The target was a Klebsiella protein containing a FimD/PapC C-terminal domain, and the sequence used may represent just one domain of it. The site lay across several β-strands and their neighboring loops.

Target sequence: MKISYQARQGYPLLITVTGAAHPLPFGTEVHDASGRTVGYVGQGGQIYARVEQVRGVLTVRAGEQSCRLAYVLSNGQAETLEQLSLRCE

Starting binder, a 78-residue minibinder with three helices: SNRSRRFTRRQARNFYELNRDSQEEIFEQMIRNIEQNGGRLSRRDKEDLENFFEIMIEEFGDQFERYLRRIRRFRVDD

Co-folded model of the target and the binder:
Amino acid sequence: MKISYQARQGYPLLITVTGAAHPLPFGTEVHDASGRTVGYVGQGGQIYARVEQVRGVLTVRAGEQSCRLAYVLSNGQAETLEQLSLRCE
Amino acid sequence: SNRSRRFTRRQARNFYELNRDSQEEIFEQMIRNIEQNGGRLSRRDKEDLENFFEIMIEEFGDQFERYLRRIRRFRVDD
């Protein structure tokens, strides 16, 4: 018996990262401004995340590389995966 | 071998719970993006994805096997 379903409200994102000196490593955690883990780096340095706000900042830290990603969602549709291209700053 | 597994069972479980309602859409879009890029992956990305989906199958069931099969067919890029 596990009723531990924890479907989170929010907006699922697929983020293509540009401007990074090196591709972000697969499996690296992505954090929101409060420090919560909201996603992970997948293949090719892309990010899979779920955010609760239509705008914000995500942070990825991998060794000495740090990447700040500011985002603004176009539609904010919770049921639709939103694809973004964001510059690593 | 010291970094051969970049995605652990704990991380896979956390990913599963984080994306439970949208994971099929996420994985389908991931696969579609690879296909649109000529079906090419770096060796590292391919190995990481295969390991990730192997763990997902072990932990959560055979519904993820279709993704592993599709990943295995992609070419290794340089």
């Amino acid at each position: 018996m596990k009723i531990s379903y924890q479907a989170r409200q929010g907006y699922p994102l697929l983020i293509t990262v540009t401007g990074a000196a090196h591709p972000l490593p697969f499996g690296t955690e992505v954090h929101d401004a409060s420090g919560r883990t909201v996603g992970y780096v997948g293949q090719g340095g892309q990010i899979y995340a779920r955010v609760e706000q239509v705008r914000g900042v995500l942070t990825v830290r991998a060794g000495e590389q740090s990447c700040r990603l500011a985002y603004v969602l176009s539609n904010g549709q919770a049921e639709t995966l939103e694809q973004l291209s964001l510059r690593c700053e | 071998s010291n970094r051969s597994r970049r995605f652990t069972r704990r991380q896979a479980r956390n990913f599963y719970e984080l994306n439970r309602d949208s994971q099929e859409e996420i994985f389908e879009q991931m696969i579609r993006n690879i296909e649109q890029n000529g079906g090419r992956l770096s060796r590292r990305d391919k190995e990481d994805l295969e390991n990730f989906f192997e763990i997902m199958i072990e932990e959560f069931g055979d519904q993820f096997e279709r993704y592993l099969r599709r990943i295995r067919r992609f070419r290794v890029d340089d």

On the target, the strands contributed P12, L14, G27, E29, V38, G39, Y40, V41, Q43, Q46, Y48, A49, R50 and Q83, and the loops contributed P25, F26, T37, G44 and E79 to L81. All structures and binding outcomes here were computed, not measured. Each trial edited the best binder so far, called the parent, and was compared with it.

In trial 1, E25R/R44M left predicted binding about the same. The edits reversed a charge in helix 2 and removed one from helix 3. Neither the starting design nor the variant had a reliable placement on the target, so no contacts could be assigned.

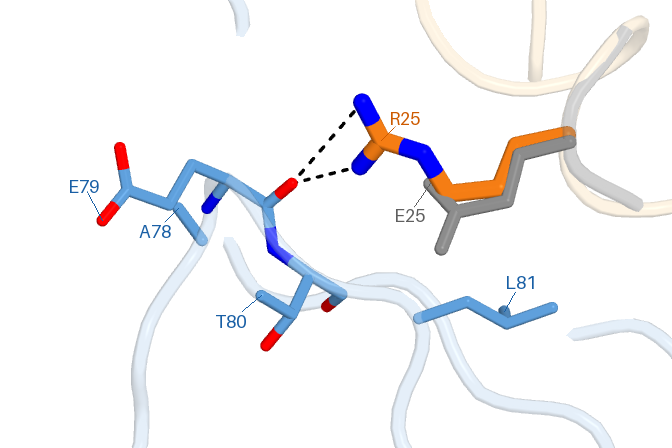
E25R near target A78, E79, T80 and L81, with the old side chain in gray, the new one in orange and the target's residues in blue. Here and below, any dashes link polar atoms that lie close in one sampled model; a bond that most other predictions lack is treated as absent in the text.

Trial 2, I34E, made no appreciable predicted difference. An acid replaced a hydrophobic side chain in helix 2, and the binder's position remained uncertain.

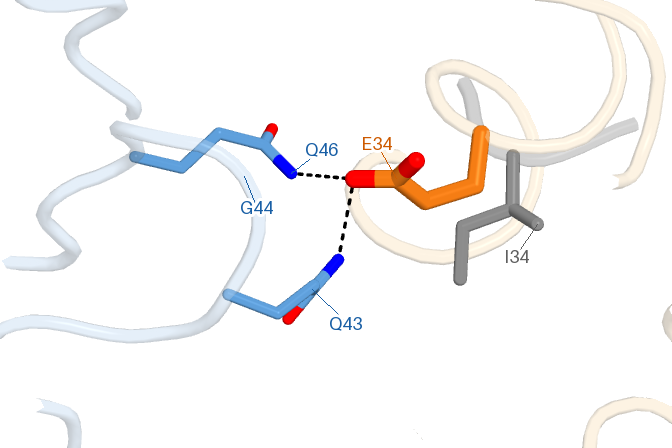
I34E near target Q43, G44 and Q46.

With D48H in trial 3, the binder was less likely to bind, by the model. An imidazole replaced a carboxylate in helix 3, but without a dependable pose, contacts could not explain the decline.

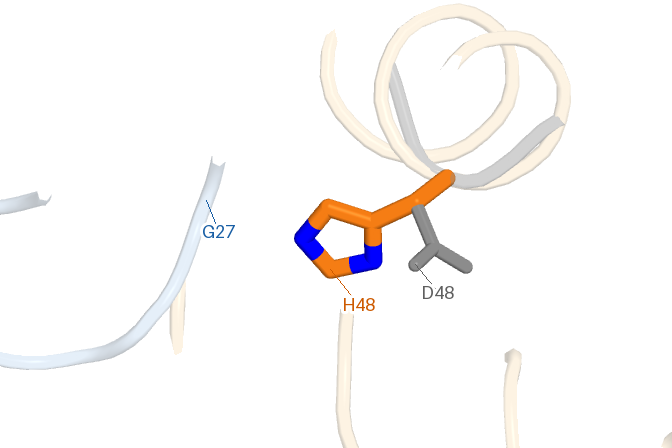
D48H near target G27, with the old binder laid onto the new pose.

R6E/D48S, in trial 4, was expected to hurt. It reversed a charge in the N-terminal loop and put a small hydroxyl side chain in helix 3. The pose was still unresolved, and the starting design remained the parent.

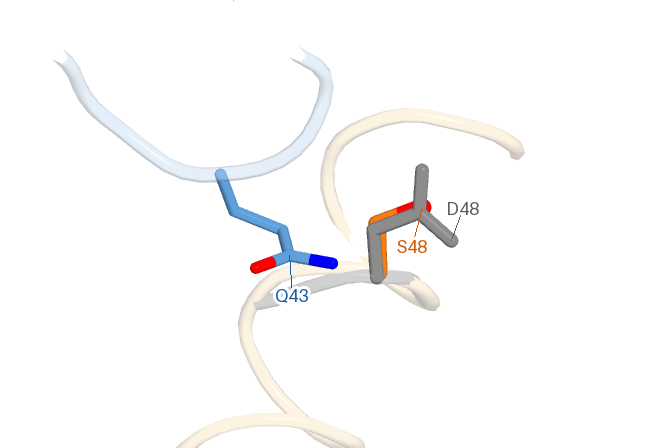
D48S near target Q43, with the old binder laid onto the new pose.

In trial 5, N14H/N19F made predicted binding much stronger, and the variant became the parent. A defined interface appeared, involving both edited positions in helix 1. Binder H14 packed against target T37 and Y40 and hydrogen-bonded to Y40, while binder F19 lay against target P12, Y48, A49 and R50. Rings offer more packing surface than small amides and plausibly anchored the helix on the strands, though neither edit was tested alone.

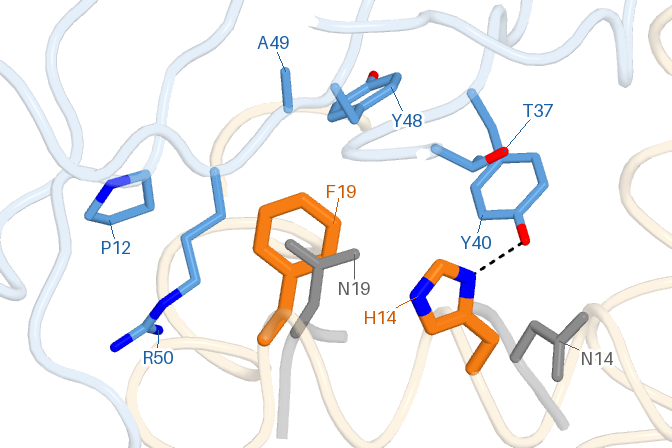
N19F and N14H with target P12, T37, Y40, Y48, A49 and R50.

The H14Q/N33D variant of trial 6 was predicted to bind far more weakly. Binder Q14 kept the hydrogen bond to target Y40 but lost the ring's packing on T37 and Y40. Binder position 33, in helix 2, remained marginal to the interface. Binder F19 also left target P12, and binder Q29 left target L14 and L81. The hydrogen bond apparently could not substitute for packing, although the added acid may have shared responsibility.

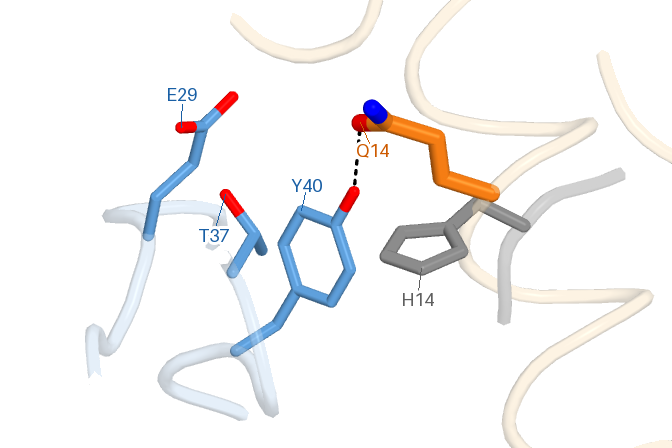
H14Q with target E29, T37 and Y40.

Trial 7, Q29E/L49F, was predicted to be very harmful. In helix 2, the new glutamate hydrogen-bonded to target Q83 and still packed on L81, but no longer on L14. In helix 3, binder F49 kept target Q43 and lost F26. Binder N33 gained a hydrogen bond to target Q46, while binder D45 lost its bond to the target G44 backbone and binder F19 left target P12. A charge beside leucines or an oversized ring could each have unsettled the fit.

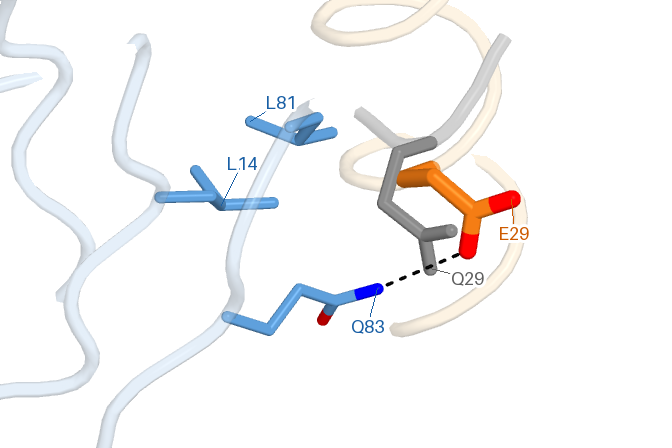
Q29E with target L14, L81 and Q83.

Predicted binding was weaker with N33F in trial 8. Where the asparagine had only grazed the target, the ring packed on target G44 and Q46, and binder R6 reached target F26. However, binder F19 lost target P12 and R50, and binder Q29 lost target L81. Bulk at this edge seemed to shift the binder off more useful contacts.

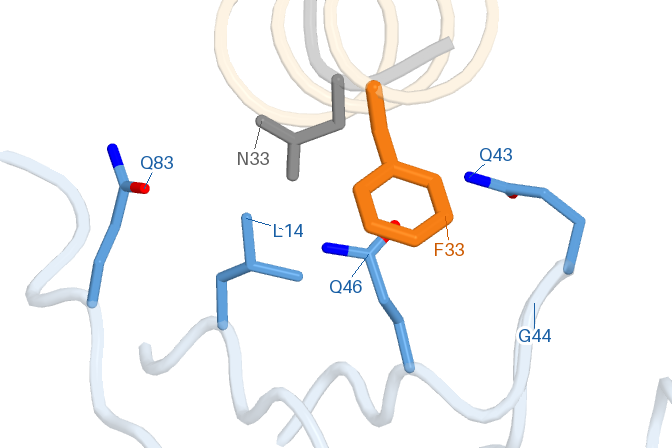
N33F with target L14, Q43, G44, Q46 and Q83.

In trial 9, D48N was predicted to bind far more tightly and was carried forward. Binder residue 48 packed on target F26 both before and after, and binder R5 gained a backbone-to-backbone hydrogen bond with F26. A neutral amide probably sat more easily against the aromatic ring than a carboxylate, which is costly to strip of water. Histidine and serine had given no such benefit, though both were tried before there was a defined interface.

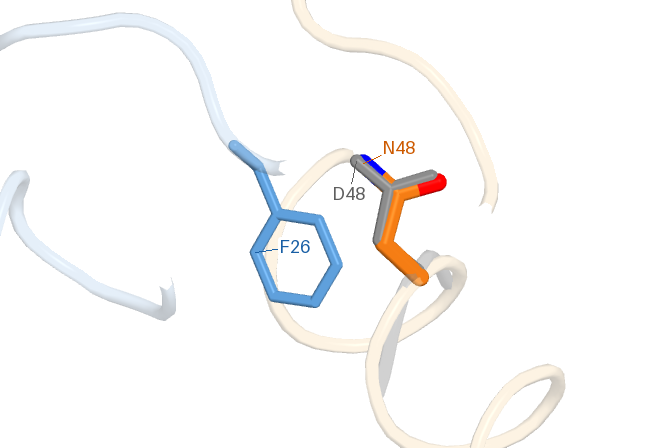
D48N with target F26.

S22P/N48D was expected to hurt in trial 10. Proline, in the loop after helix 1, gave up the serine's packing on target P12, and the acid returned beside target F26. Binder R5 and E25 lost their hydrogen bonds to the target backbone at F26 and L81, respectively, and binder F19 left target R50. Because the variant undid the previous gain, the proline could not be blamed on this evidence.

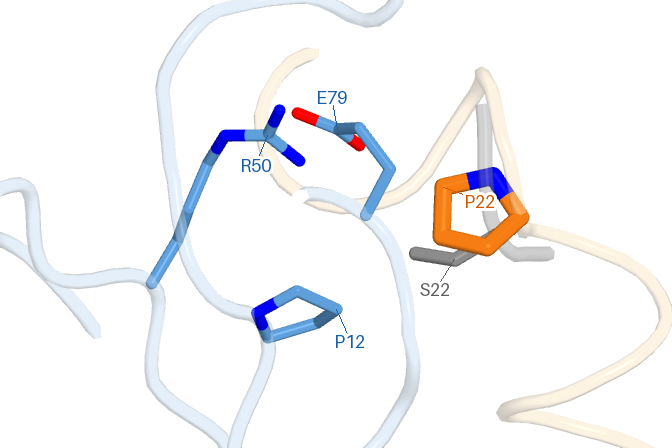
S22P with target P12, R50 and E79.

Trial 11, R3V/R5N, was predicted to be harmless, and the parent was kept. Binder position 3 only brushed target P25 with either side chain. Binder N5 made glancing contact with target F26 and G27 and lacked the backbone hydrogen bond, while binder R20 approached the like-charged target R8. That backbone bond thus appeared dispensable, and probably did not by itself explain trial 9.

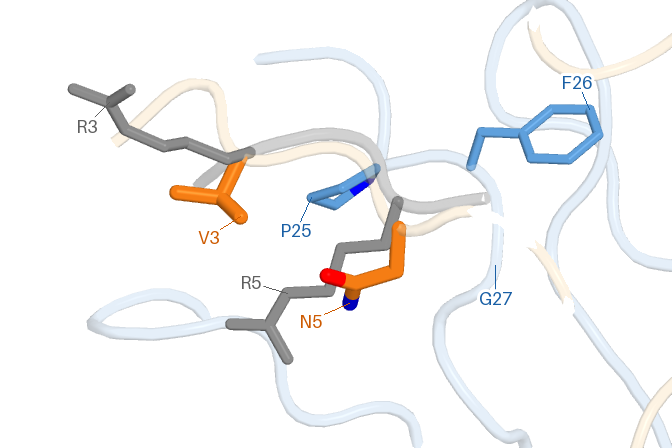
R5N and R3V with target P25, F26 and G27.

R5F/M30S, in trial 12, made the design much less likely to bind, by the model. Binder F5 only skimmed the target around F26. In helix 2, binder M30 had packed on target Y48; serine kept that contact, added target L14, and hydrogen-bonded to target Q43, Q46 and Y48. Yet binder Q11 lost its hydrogen bond to target E29, and binder E25 and Q29 both lost contacts with target L81. The short serine may have drawn the helix into a poorer position, but its effect was not isolated.

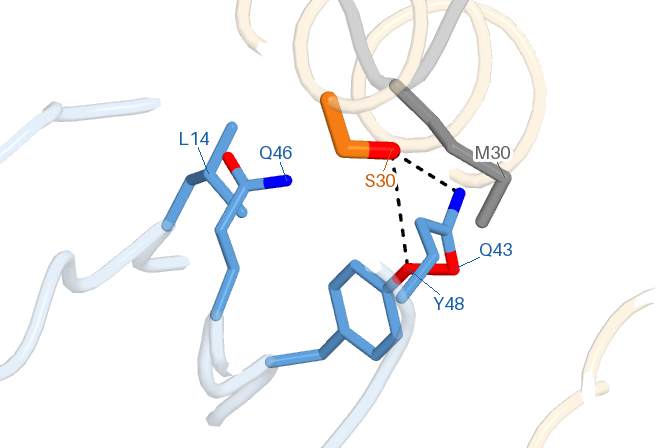
M30S with target L14, Q43, Q46 and Y48.

In trial 13, predicted binding was far weaker with R5H/H14S. Binder H5 made only slight contact with target P25 and F26. Like glutamine earlier, binder S14 kept the hydrogen bond to target Y40 without the packing on T37 and Y40. Along helix 1, binder Q11, F15 and F19 lost target E29, Y48 and P12, respectively. Since position 5 had tolerated one change, losing the ring at 14 was the likelier cause.

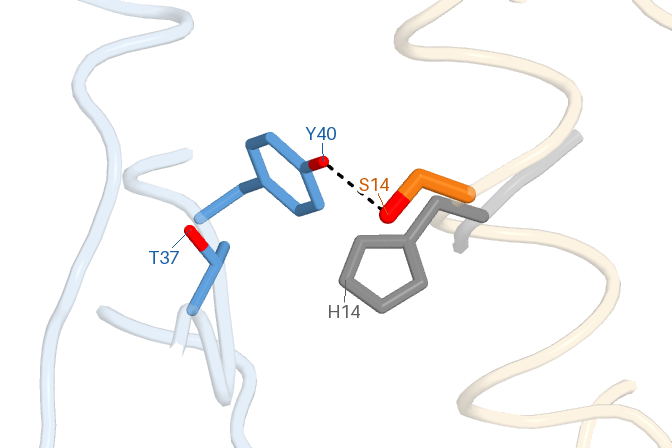
H14S with target T37 and Y40.

F7W, in trial 14, was predicted to do substantial harm. Binder F7, in the N-terminal loop, had packed on target F26, G27 and Y40, and tryptophan kept only the aromatic partners. Binder R5 lost its backbone bond, and binder Q11 traded its hydrogen bond to target E29 for one to the G27 backbone. The indole was probably too large for the space between the target's rings.

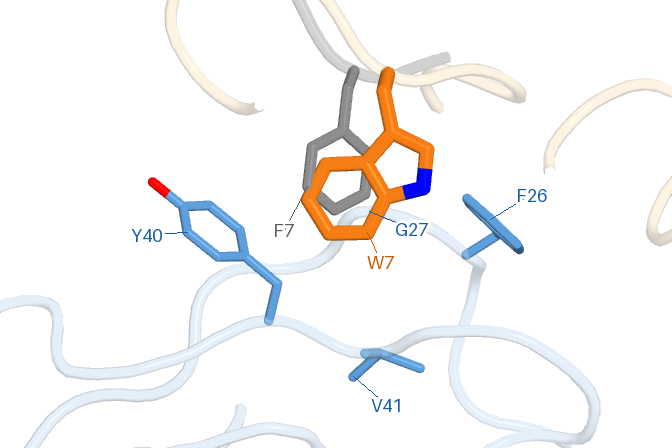
F7W with target F26, G27, Y40 and V41.

The Q29S/N48F variant of trial 15 was predicted to bind much more weakly. Serine hydrogen-bonded to target Q46 but gave up the glutamine's packing on target L14, L81 and Q83 and its bond to Q83. Binder F48 lay on target F26 and G27, while binder R5 and F7 lost F26 and binder F19 lost target P12. The serine seemed too short, and the new ring may have crowded out the N-terminal loop.

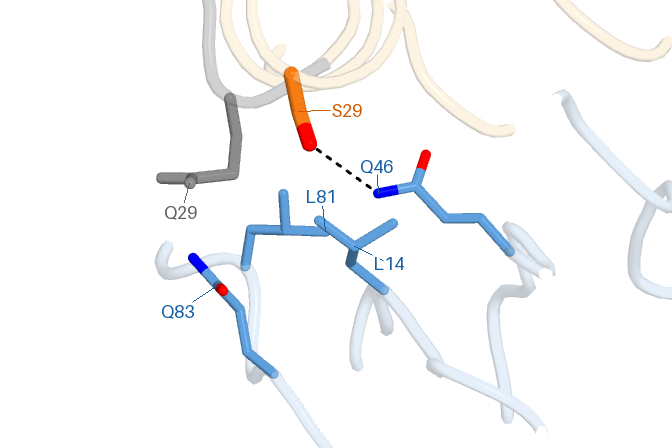
Q29S with target L14, Q46, L81 and Q83.

In trial 16, F15H/L18V was expected to hurt considerably. Within helix 1, binder residue 15 switched from target Y48 to Y40. Binder L18 had packed on target V38, Y40 and R50, with a backbone hydrogen bond to R50, whereas valine reached only V38. Binder Q11 lost target E29 and Y40, and new contacts from binder S22 and I26 did not compensate. A more polar ring and a shorter side chain likely covered this surface less well.

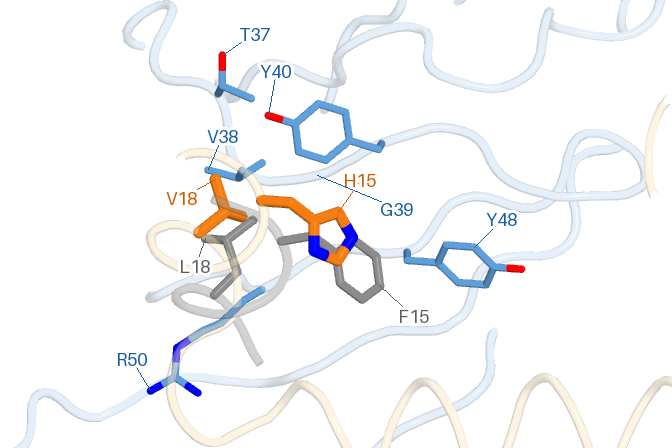
L18V and F15H with target T37, V38, G39, Y40, Y48 and R50.

D21N left predicted binding essentially unchanged in trial 17 and was not adopted. The amide removed a like-charge pairing between the binder's loop and target E79. Binder N33 gained a hydrogen bond to target Q46, and binder F19 lost target R50. The repulsion may have been minor, or its relief offset by the lost packing.

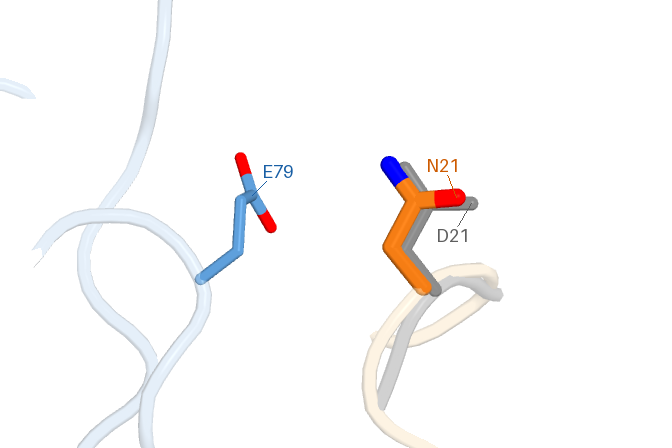
D21N with target E79.

In trial 18, R3N/F7M was predicted to be neutral, so the parent stood. Binder N3 packed on target P25, which the arginine had only grazed. Binder M7 retained target F26 and Y40 but not G27. Tryptophan had also lost G27, which suggested that its penalty came from bulk disturbing neighboring contacts, something the flexible methionine avoided.

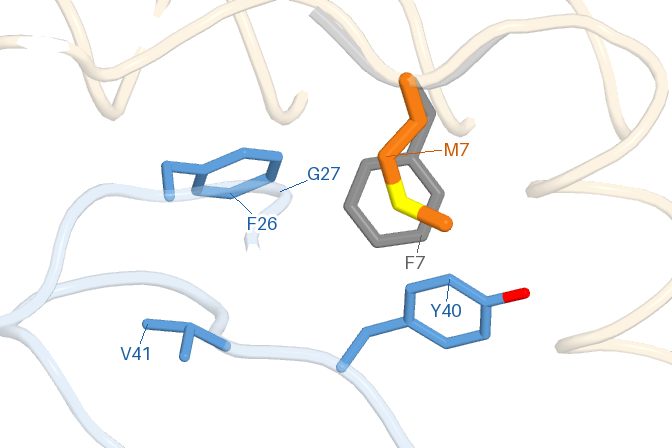
F7M with target F26, G27, Y40 and V41.

The best design came from trial 9 and carried N14H/N19F/D48N. It had a confidently modelled interface and far stronger predicted binding than the start.

Final sequence: SNRSRRFTRRQARHFYELFRDSQEEIFEQMIRNIEQNGGRLSRRDKENLENFFEIMIEEFGDQFERYLRRIRRFRVDD

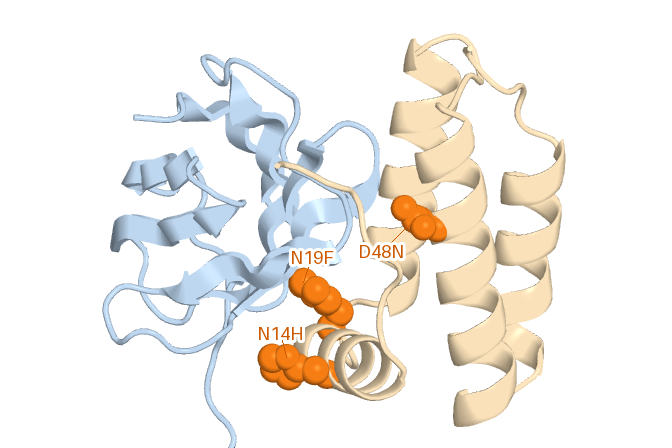
The final complex, with the target in pale blue, the binder in pale orange and the side chains that differ from the start as orange spheres.

Overall, the predictions favored a binder whose helix 1 covered the target's strands with rings and hydrophobic side chains. Binder H14 both packed and hydrogen-bonded at target Y40, F15 met target Y48, L18 spanned target V38, Y40 and R50, and F19 lay between target P12 and Y48. Binder Q11 added a hydrogen bond to target E29. In helix 2, they favored a long, neutral glutamine at 29 against target L14, L81 and Q83, and methionine at 30 on target Y48. Around target F26, they favored phenylalanine or methionine at binder position 7, asparagine at 48 and leucine at 49. Many of these preferences rested on paired edits, and the clearest single gain came from the amide at 48.

The predictions disfavored an acid at binder position 48, added bulk at 7 or 33, and variants that gave up packing at 14, 18, 29 or 30, even when hydrogen bonds were kept or gained. Binder positions 3, 5 and 21 tolerated some change without predicted benefit.